Researcher: The target is 2-iminobutanoate/2-iminopropanoate deaminase: MFKVIQTNKVASPLGPYVQGSIFNNIMFISGQIGLNKKYNFLNKNITEETMFILNNINHILQEGEFKVNNIIKTTVYVTDIHDLKKINIAYENFFLNHNSKFPTRSCVQVVNLPYGANLEIEAIAMKNL

The starting antibody Fv, numbered sequentially along each chain, is: VH: EVQLVESGGGLVQPGGSLRLSCAASGFTISDYNMSWVRQAPGKGLEWVSVIVLRGSISYADSVKGRFTISRHNSKNTLYLQMNSLRAEDTAVYYCARLGNVDQVWGQGTTVTVSS VL: DIVMTQSPSFLSASVGDRVTITCRASQGIVNYLAWYQQKPGKAPKLLIYAADKLESGVPSRFSGSGSGTEFTLTISSLQPEDFATYYCQQSFDVYSITFGQGTKLEIK

Modelled complex:
Amino acid sequence: MFKVIQTNKVASPLGPYVQGSIFNNIMFISGQIGLNKKYNFLNKNITEETMFILNNINHILQEGEFKVNNIIKTTVYVTDIHDLKKINIAYENFFLNHNSKFPTRSCVQVVNLPYGANLEIEAIAMKNL
Amino acid sequence: EVQLVESGGGLVQPGGSLRLSCAASGFTISDYNMSWVRQAPGKGLEWVSVIVLRGSISYADSVKGRFTISRHNSKNTLYLQMNSLRAEDTAVYYCARLGNVDQVWGQGTTVTVSS
Amino acid sequence: DIVMTQSPSFLSASVGDRVTITCRASQGIVNYLAWYQQKPGKAPKLLIYAADKLESGVPSRFSGSGSGTEFTLTISSLQPEDFATYYCQQSFDVYSITFGQGTKLEIK
Repeated sequence: MFKVIQTNKVASPLGPYVQGSIFNNIMFISGQIGLNKKYNFLNKNITEETMFILNNINHILQEGEFKVNNIIKTTVYVTDIHDLKKINIAYENFFLNHNSKFPTRSCVQVVNLPYGANLEIEAIAMKNL
Repeated sequence: EVQLVESGGGLVQPGGSLRLSCAASGFTISDYNMSWVRQAPGKGLEWVSVIVLRGSISYADSVKGRFTISRHNSKNTLYLQMNSLRAEDTAVYYCARLGNVDQVWGQGTTVTVSS
Repeated sequence: DIVMTQSPSFLSASVGDRVTITCRASQGIVNYLAWYQQKPGKAPKLLIYAADKLESGVPSRFSGSGSGTEFTLTISSLQPEDFATYYCQQSFDVYSITFGQGTKLEIK
């Protein structure tokens, strides 16, 4: 069963993609950046930016009736790998706040992100059948 | 039913030691962040310490080096070992499961530090 | 540490009044903010979590709003059982949880 996920709690897509999609018990979540619904960028504190991005991922999860502890994989894209220590602090706090073990993760530095973002995170979640 | 029950409070002299216990029922203690929060008479709430679900620990500056949080997973019990007690440690001590969701508080146990 | 500052520290009100309590964080905490009610001799009781979500069993006259650094607890029509002390708490940093100093709500 294929289902598109869309919630008004997260900024509308800025291009030809959906916020999330579900096939059976697996959800794919598009990369989130630190833009709010008014398109103001949260870029002054990487720790707050990280938590905001992950909270948006949670809004998308909730719309599809998934929970944070269903996340099995994240991919973290940064423009400055030296931010990773601060990103890890917020990242850890997010999962602990939602009573979740950590998912598998890749982290890579990239040249640029959309709209000059410092950070983008995408996720894959899976429920038990 | 989810419950936290504290015990081990009492009267102790300055410089003394006391161990608080918190028995958990209805959930597995190691799946959650477990905290101690205290409240001095007539004062607000003060977070004391946490052991998070994966075992990492943190303390408030006011108790670092004197207090030790731990848990015994097979007994489903959280502990607070309090050493070098001071008059300002006088408070009701709450055991709490804290986080953004699914919070639980115990009823508290009273610690009085008086000469 | 993230400092949480409540306003006011004391509030006098009558049954039926609408009351508002504010909480400011020293840095952005997104929506990682809870509100508690505490009566003398009792443990704190959770009212609101995630800034604006009502805890199960809490009367709908309680509501929360805000995000970032500014948060508000509202009681729409005060009842006799609502006279208590109220605390906000951030969980943005689970390794250093902090509470506001409290707001005592008294009968006028």

Modeller: Every structure and binding effect discussed here is computed rather than measured.

Researcher: What happens with VH Y32F, VL N31L and VL Y32F together?

Modeller: They are predicted to be highly damaging. Originally, VH Y32 packs on target N99 and VL N31 grazes target N55. VL Y32 lies against target M51, N55, N97 and H98 and hydrogen-bonds to N55. All three substitutions remove polar groups, which may matter beside these asparagines, but the variant has no reliable pose and the blame cannot be divided.

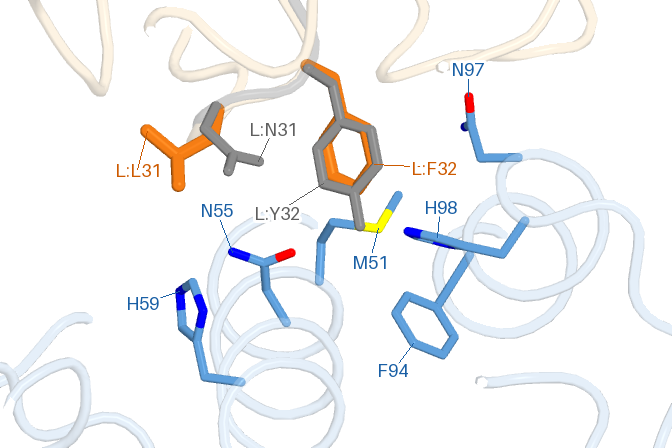
VL Y32F and N31L overlaid on the earlier pose near target M51, N55, N97 and H98, with old side chains gray, new ones orange and target residues blue. The close-ups each come from a single predicted structure, whose polar contacts are dashed; the text counts only contacts that most of the models share.

Researcher: What about VH L53F, in CDR-H2?

Modeller: It is predicted to bind far more weakly. The leucine rests on target L96, whereas the phenylalanine variant cannot be placed with confidence. Both are hydrophobic, so the larger, flat ring may simply fit poorly.

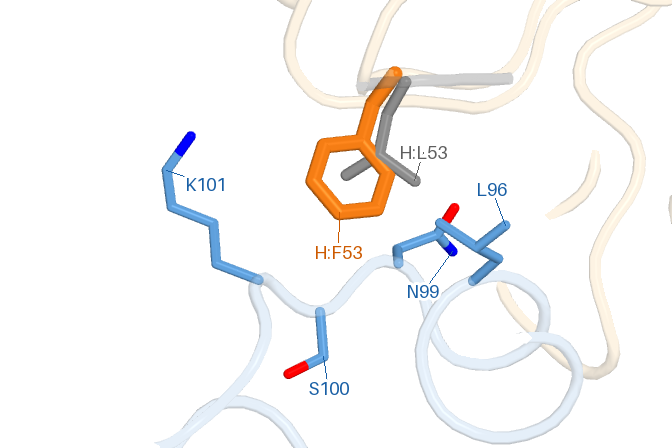
VH L53F with target L96, N99, S100 and K101.

Researcher: And VL G28H, in CDR-L1?

Modeller: The predicted effect is strongly negative. The glycine only brushes target E48, and histidine leaves the binding pose uncertain. The loop may need glycine's small size or backbone freedom.

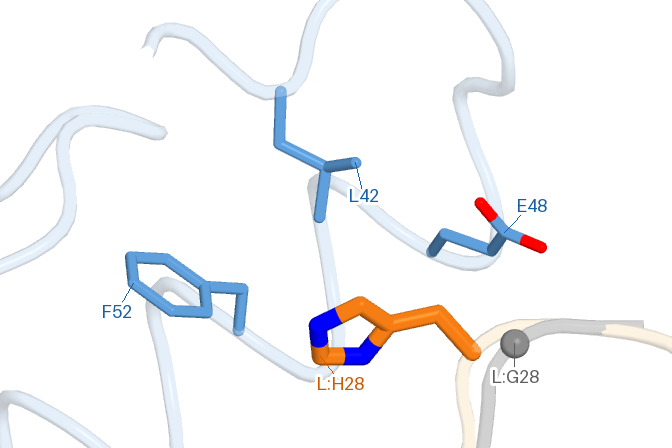
VL G28H with target L42, E48 and F52.

Researcher: How does VL V30F, in the same loop, fare?

Modeller: It comes out far behind in the prediction. Valine nestles against M51, F52 and N55 on a target helix. Phenylalanine keeps M51 and reaches E48, but loses F52 and N55, suggesting that the ring cannot settle where the compact valine does.

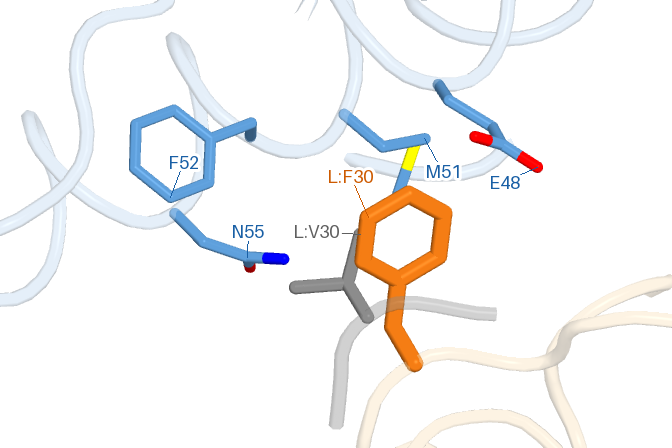
VL V30F with target E48, M51, F52 and N55.

Researcher: Suppose VH N100T is paired with VL V94S, one in each CDR3.

Modeller: That is predicted to weaken binding greatly. VH N100 packs on target N97 and hydrogen-bonds to it through its backbone. VL V94 packs on target L96 and N97, with a backbone hydrogen bond to N93. No dependable pose remains. Serine offers less hydrophobic surface and threonine branches close to the backbone, so either could be responsible.

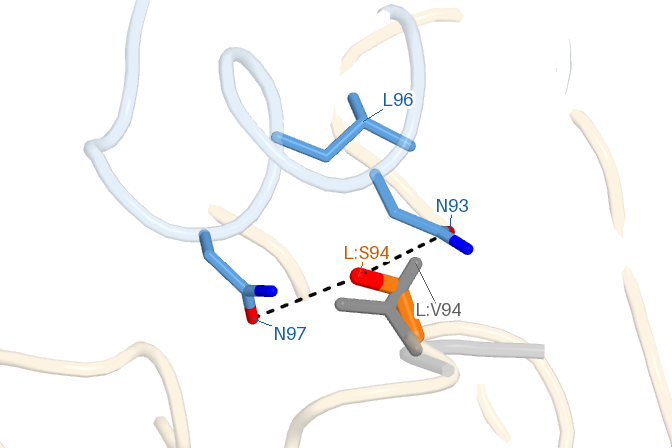
VL V94S with target N93, L96 and N97.

Researcher: What do VH G99N and VH N100Y do in CDR-H3?

Modeller: The pair is predicted to be advantageous and gives the new working design. VH G99 hardly meets target N97, while the new asparagine packs on and hydrogen-bonds to target N99. VH Y100 retains packing and a backbone hydrogen bond with target N97 and adds packing on H98, although the backbone-to-backbone bond drops out, as does VL Y32's packing on H98. An amide and a ring plausibly cover this polar stretch better, but their contributions cannot be separated.

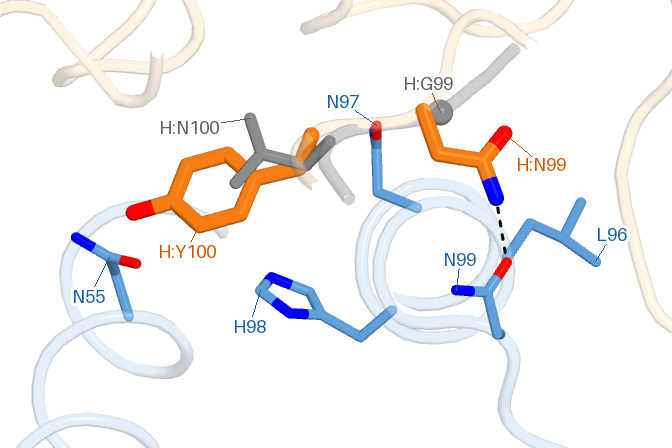
VH G99N and N100Y with target L96, N97, H98 and N99.

Researcher: From there, what about VH V52T, VH Q103H and VL S96A?

Modeller: This variant is predicted to bind more tightly, so all three are carried forward. VH T52 packs on target L96 as valine did, keeping the branched shape while adding a hydroxyl. The other two positions, in CDR-H3 and CDR-L3, have no lasting target contact before or after. VL Y32 gains packing on target N55, but the contacts do not reveal which substitution helps.

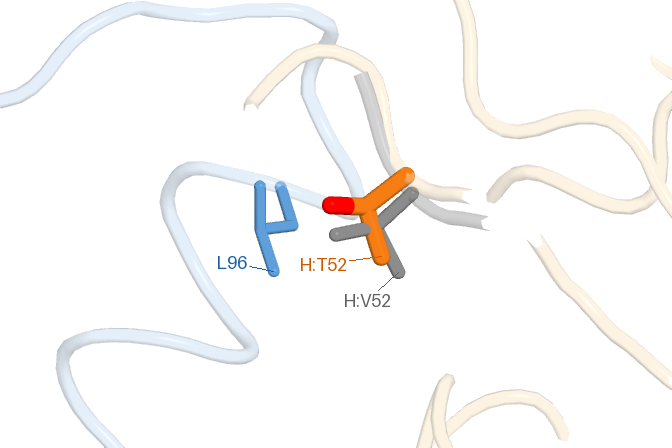
VH V52T with target L96.

Researcher: How does VH R54K, in CDR-H2, compare?

Modeller: It is predicted to be tolerated, with essentially no change, and the working design keeps arginine. Both residues pack on target L96 and F102, and the variant adds a contact between VL F92 and target T47. A long, positively charged side chain seems to serve in either form.

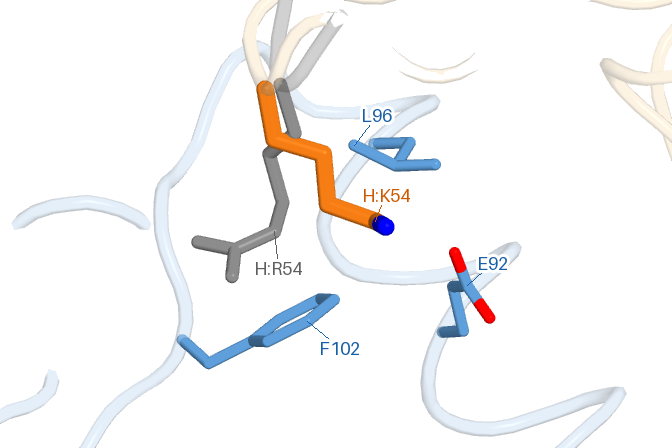
VH R54K with target E92, L96 and F102.

Researcher: What of VH T52S, VH D102Y and VL F92Y?

Modeller: Together they are predicted to be very damaging. In the working design, VH T52 sits on target L96, VH D102 skims target N99, and VL F92 packs on target E48 and M51. The variant yields no trustworthy pose. A lost methyl group, a ring replacing a small acid and an added hydroxyl are all possible causes.

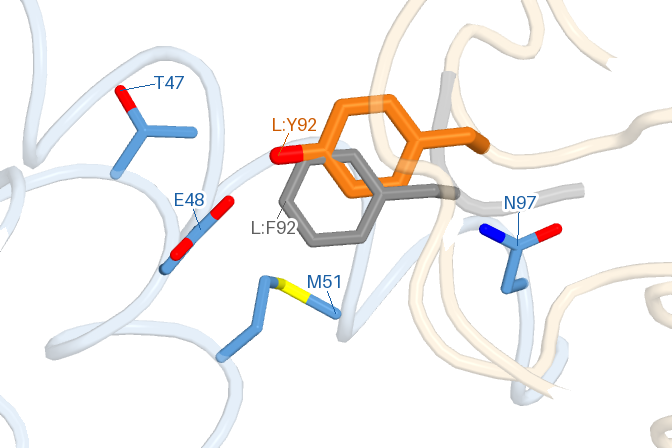
VL F92Y with target T47, E48, M51 and N97.

Researcher: And leucine in CDR-L1, as VL G28L?

Modeller: The predicted effect is negative, and large. Where glycine scarcely reaches target E48, leucine packs on it and forms a backbone hydrogen bond. VL V30 also gains packing on target N55, and VL V94 on target N93. However, VL N31 loses a hydrogen bond to N55 and VL F92 loses E48. Taken with the histidine result, this suggests that bulk here disturbs neighbouring contacts worth more than those it adds.

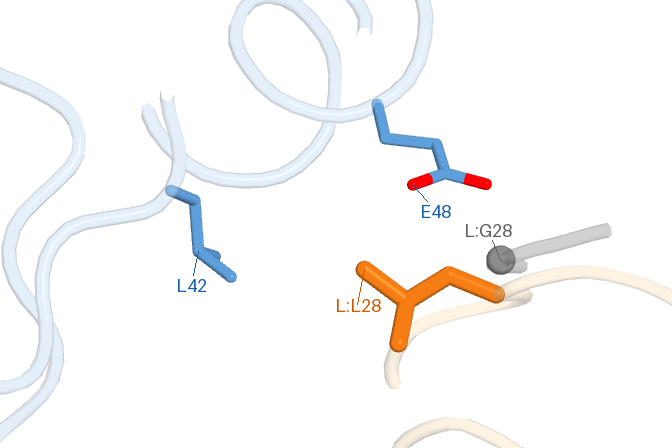
VL G28L with target L42 and E48.

Researcher: What happens with VH Y100R, VL F92M and VL V94P?

Modeller: The variant falls far behind in the prediction. It replaces the ring lying on target N97 and H98, the ring on target E48 and M51, and the valine on target L96 and N97. Proline also lacks a backbone NH, which could matter where valine's backbone bonds to target N93. With no credible pose, none can be singled out.

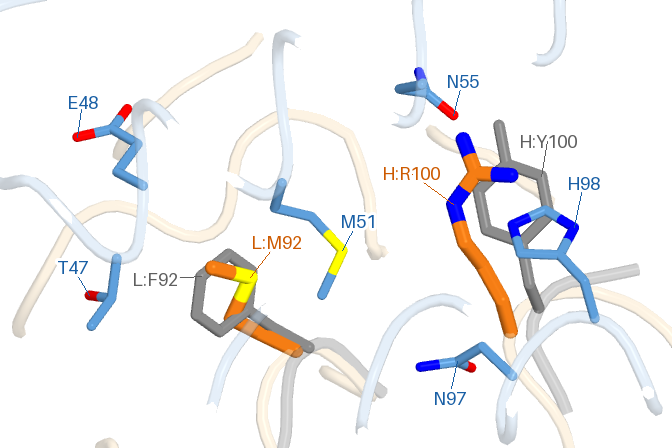
VH Y100R and VL F92M overlaid on the earlier pose near target E48, M51, N97 and H98.

Researcher: What does VL F92W do on its own?

Modeller: It is predicted to weaken binding sharply. Tryptophan keeps target M51 but trades E48 for T47. The backbone of VL G28 gains a hydrogen bond to target E48, while VL N31 loses its bond to target N55. The larger ring may shift how CDR-L1 meets the helix. VL G28L loses the same bond, hinting that it matters.

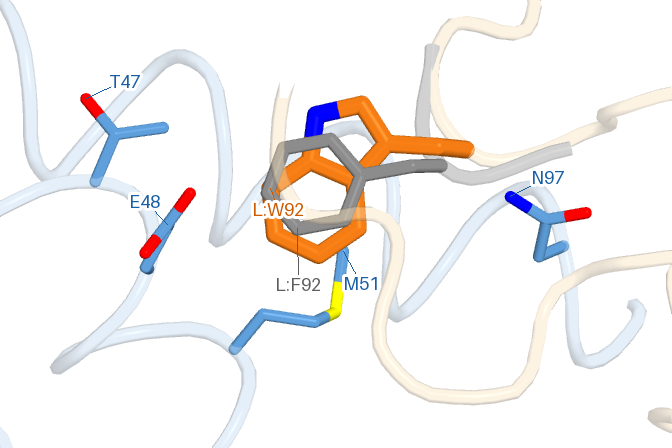
VL F92W with target T47, E48, M51 and N97.

Researcher: How about VH Y32E, VL Y32V and VL Y95H?

Modeller: That combination is predicted to bind much more weakly. VH Y32 covers target N99. VL Y32 packs on target M51, N55 and N97 and hydrogen-bonds to N55 and H98. VL Y95 packs on target E92 and L96 and hydrogen-bonds to E92. The variant has no well-defined pose, perhaps because smaller residues cannot match tyrosine's reach and broad surface, though no single loss is isolated.

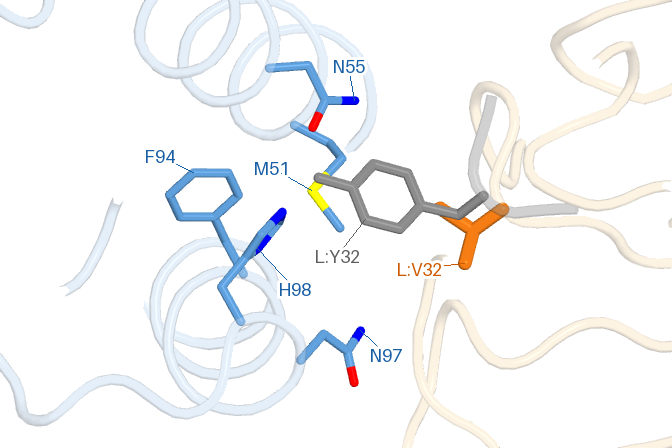
VL Y32V with target M51, N55, F94, N97 and H98.

Researcher: And VH M34L, in CDR-H1?

Modeller: It is predicted to strengthen binding and joins the working design. Neither methionine nor leucine makes steady contact with the target, yet VH N99 gains hydrogen bonds to the backbone of target L96 and N97. This position usually faces into the antibody core, so leucine may act indirectly by adjusting how CDR-H3 sits.

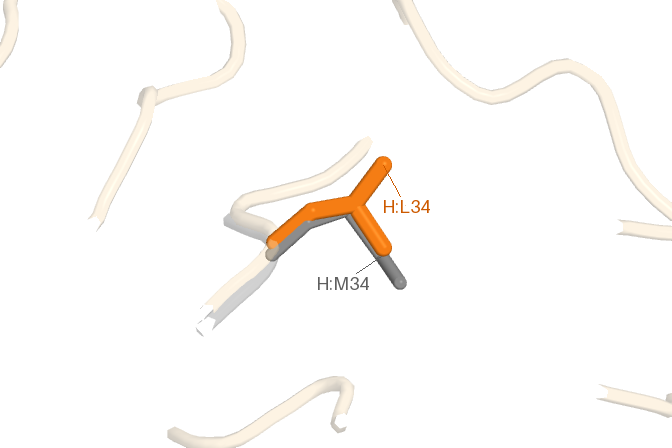
VH M34L, with no target residue near enough to be drawn.

Researcher: What about VH D102Y with VL Y32L?

Modeller: The predicted effect is severely negative. VH D102 now hydrogen-bonds to target N99, and VL Y32 still packs on target M51, N55 and N97 while bonding to N55 and H98. The variant cannot be positioned reliably. Leucine cannot make those side-chain bonds, and tyrosine may be too long to replace aspartate, but neither substitution appears alone.

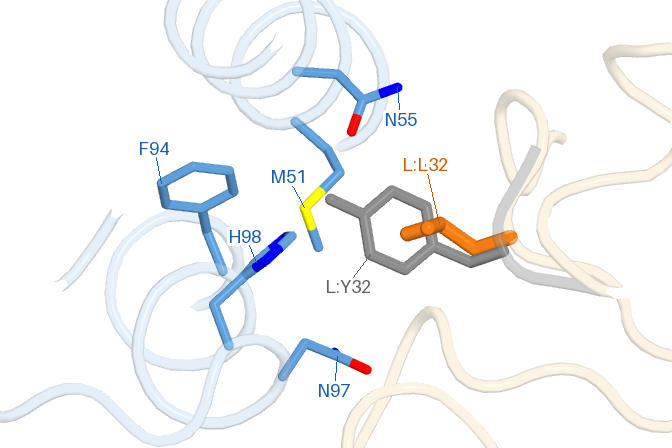
VL Y32L overlaid on the earlier pose near target M51, N55, N97 and H98.

Researcher: Which design is best overall?

Modeller: The one carrying VH M34L, V52T, G99N, N100Y and Q103H with VL S96A. It has a confidently modelled interface and is predicted to bind far more tightly than the start.

Its sequence is: VH: EVQLVESGGGLVQPGGSLRLSCAASGFTISDYNLSWVRQAPGKGLEWVSVITLRGSISYADSVKGRFTISRHNSKNTLYLQMNSLRAEDTAVYYCARLNYVDHVWGQGTTVTVSS VL: DIVMTQSPSFLSASVGDRVTITCRASQGIVNYLAWYQQKPGKAPKLLIYAADKLESGVPSRFSGSGSGTEFTLTISSLQPEDFATYYCQQSFDVYAITFGQGTKLEIK

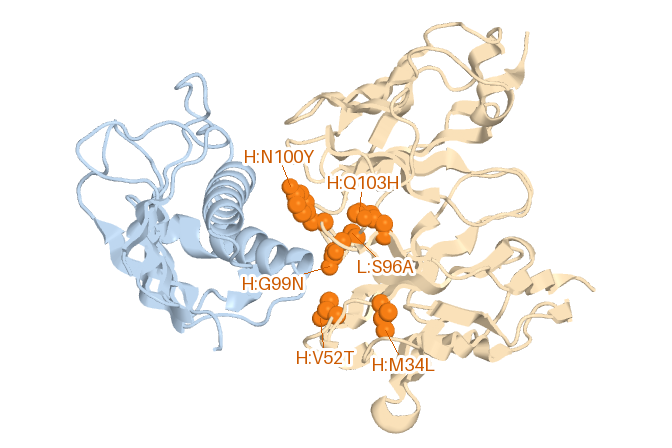
The final complex, with the target pale blue, the binder pale orange and side chains that differ from the start as orange spheres.

Researcher: So what does this target want from a binder?

Modeller: The predictions favor hydrophobic packing around target L96 and hydrogen bonding along target N97 to N99. L96 is surrounded by VH T52, VH L53, VL V94, VL Y95 and a long side chain at VH 54, either arginine or lysine. The polar stretch is met by the VH N99 amide, the VH Y100 ring, VH D102 and VL S91, with support from VH L34 apparently coming indirectly.

On the target helix from E48 to N55, they favor glycine at VL 28, compact valine at VL 30 and phenylalanine at VL 92, with VL N31 and Y32 hydrogen-bonding to N55.

The clearest thing to avoid is extra bulk at VH 53 or VL 28, 30 and 92, where single substitutions are predicted to be very damaging even when they create new contacts. Replacing VL Y32 or V94 also looks risky, although that evidence comes only from combined substitutions.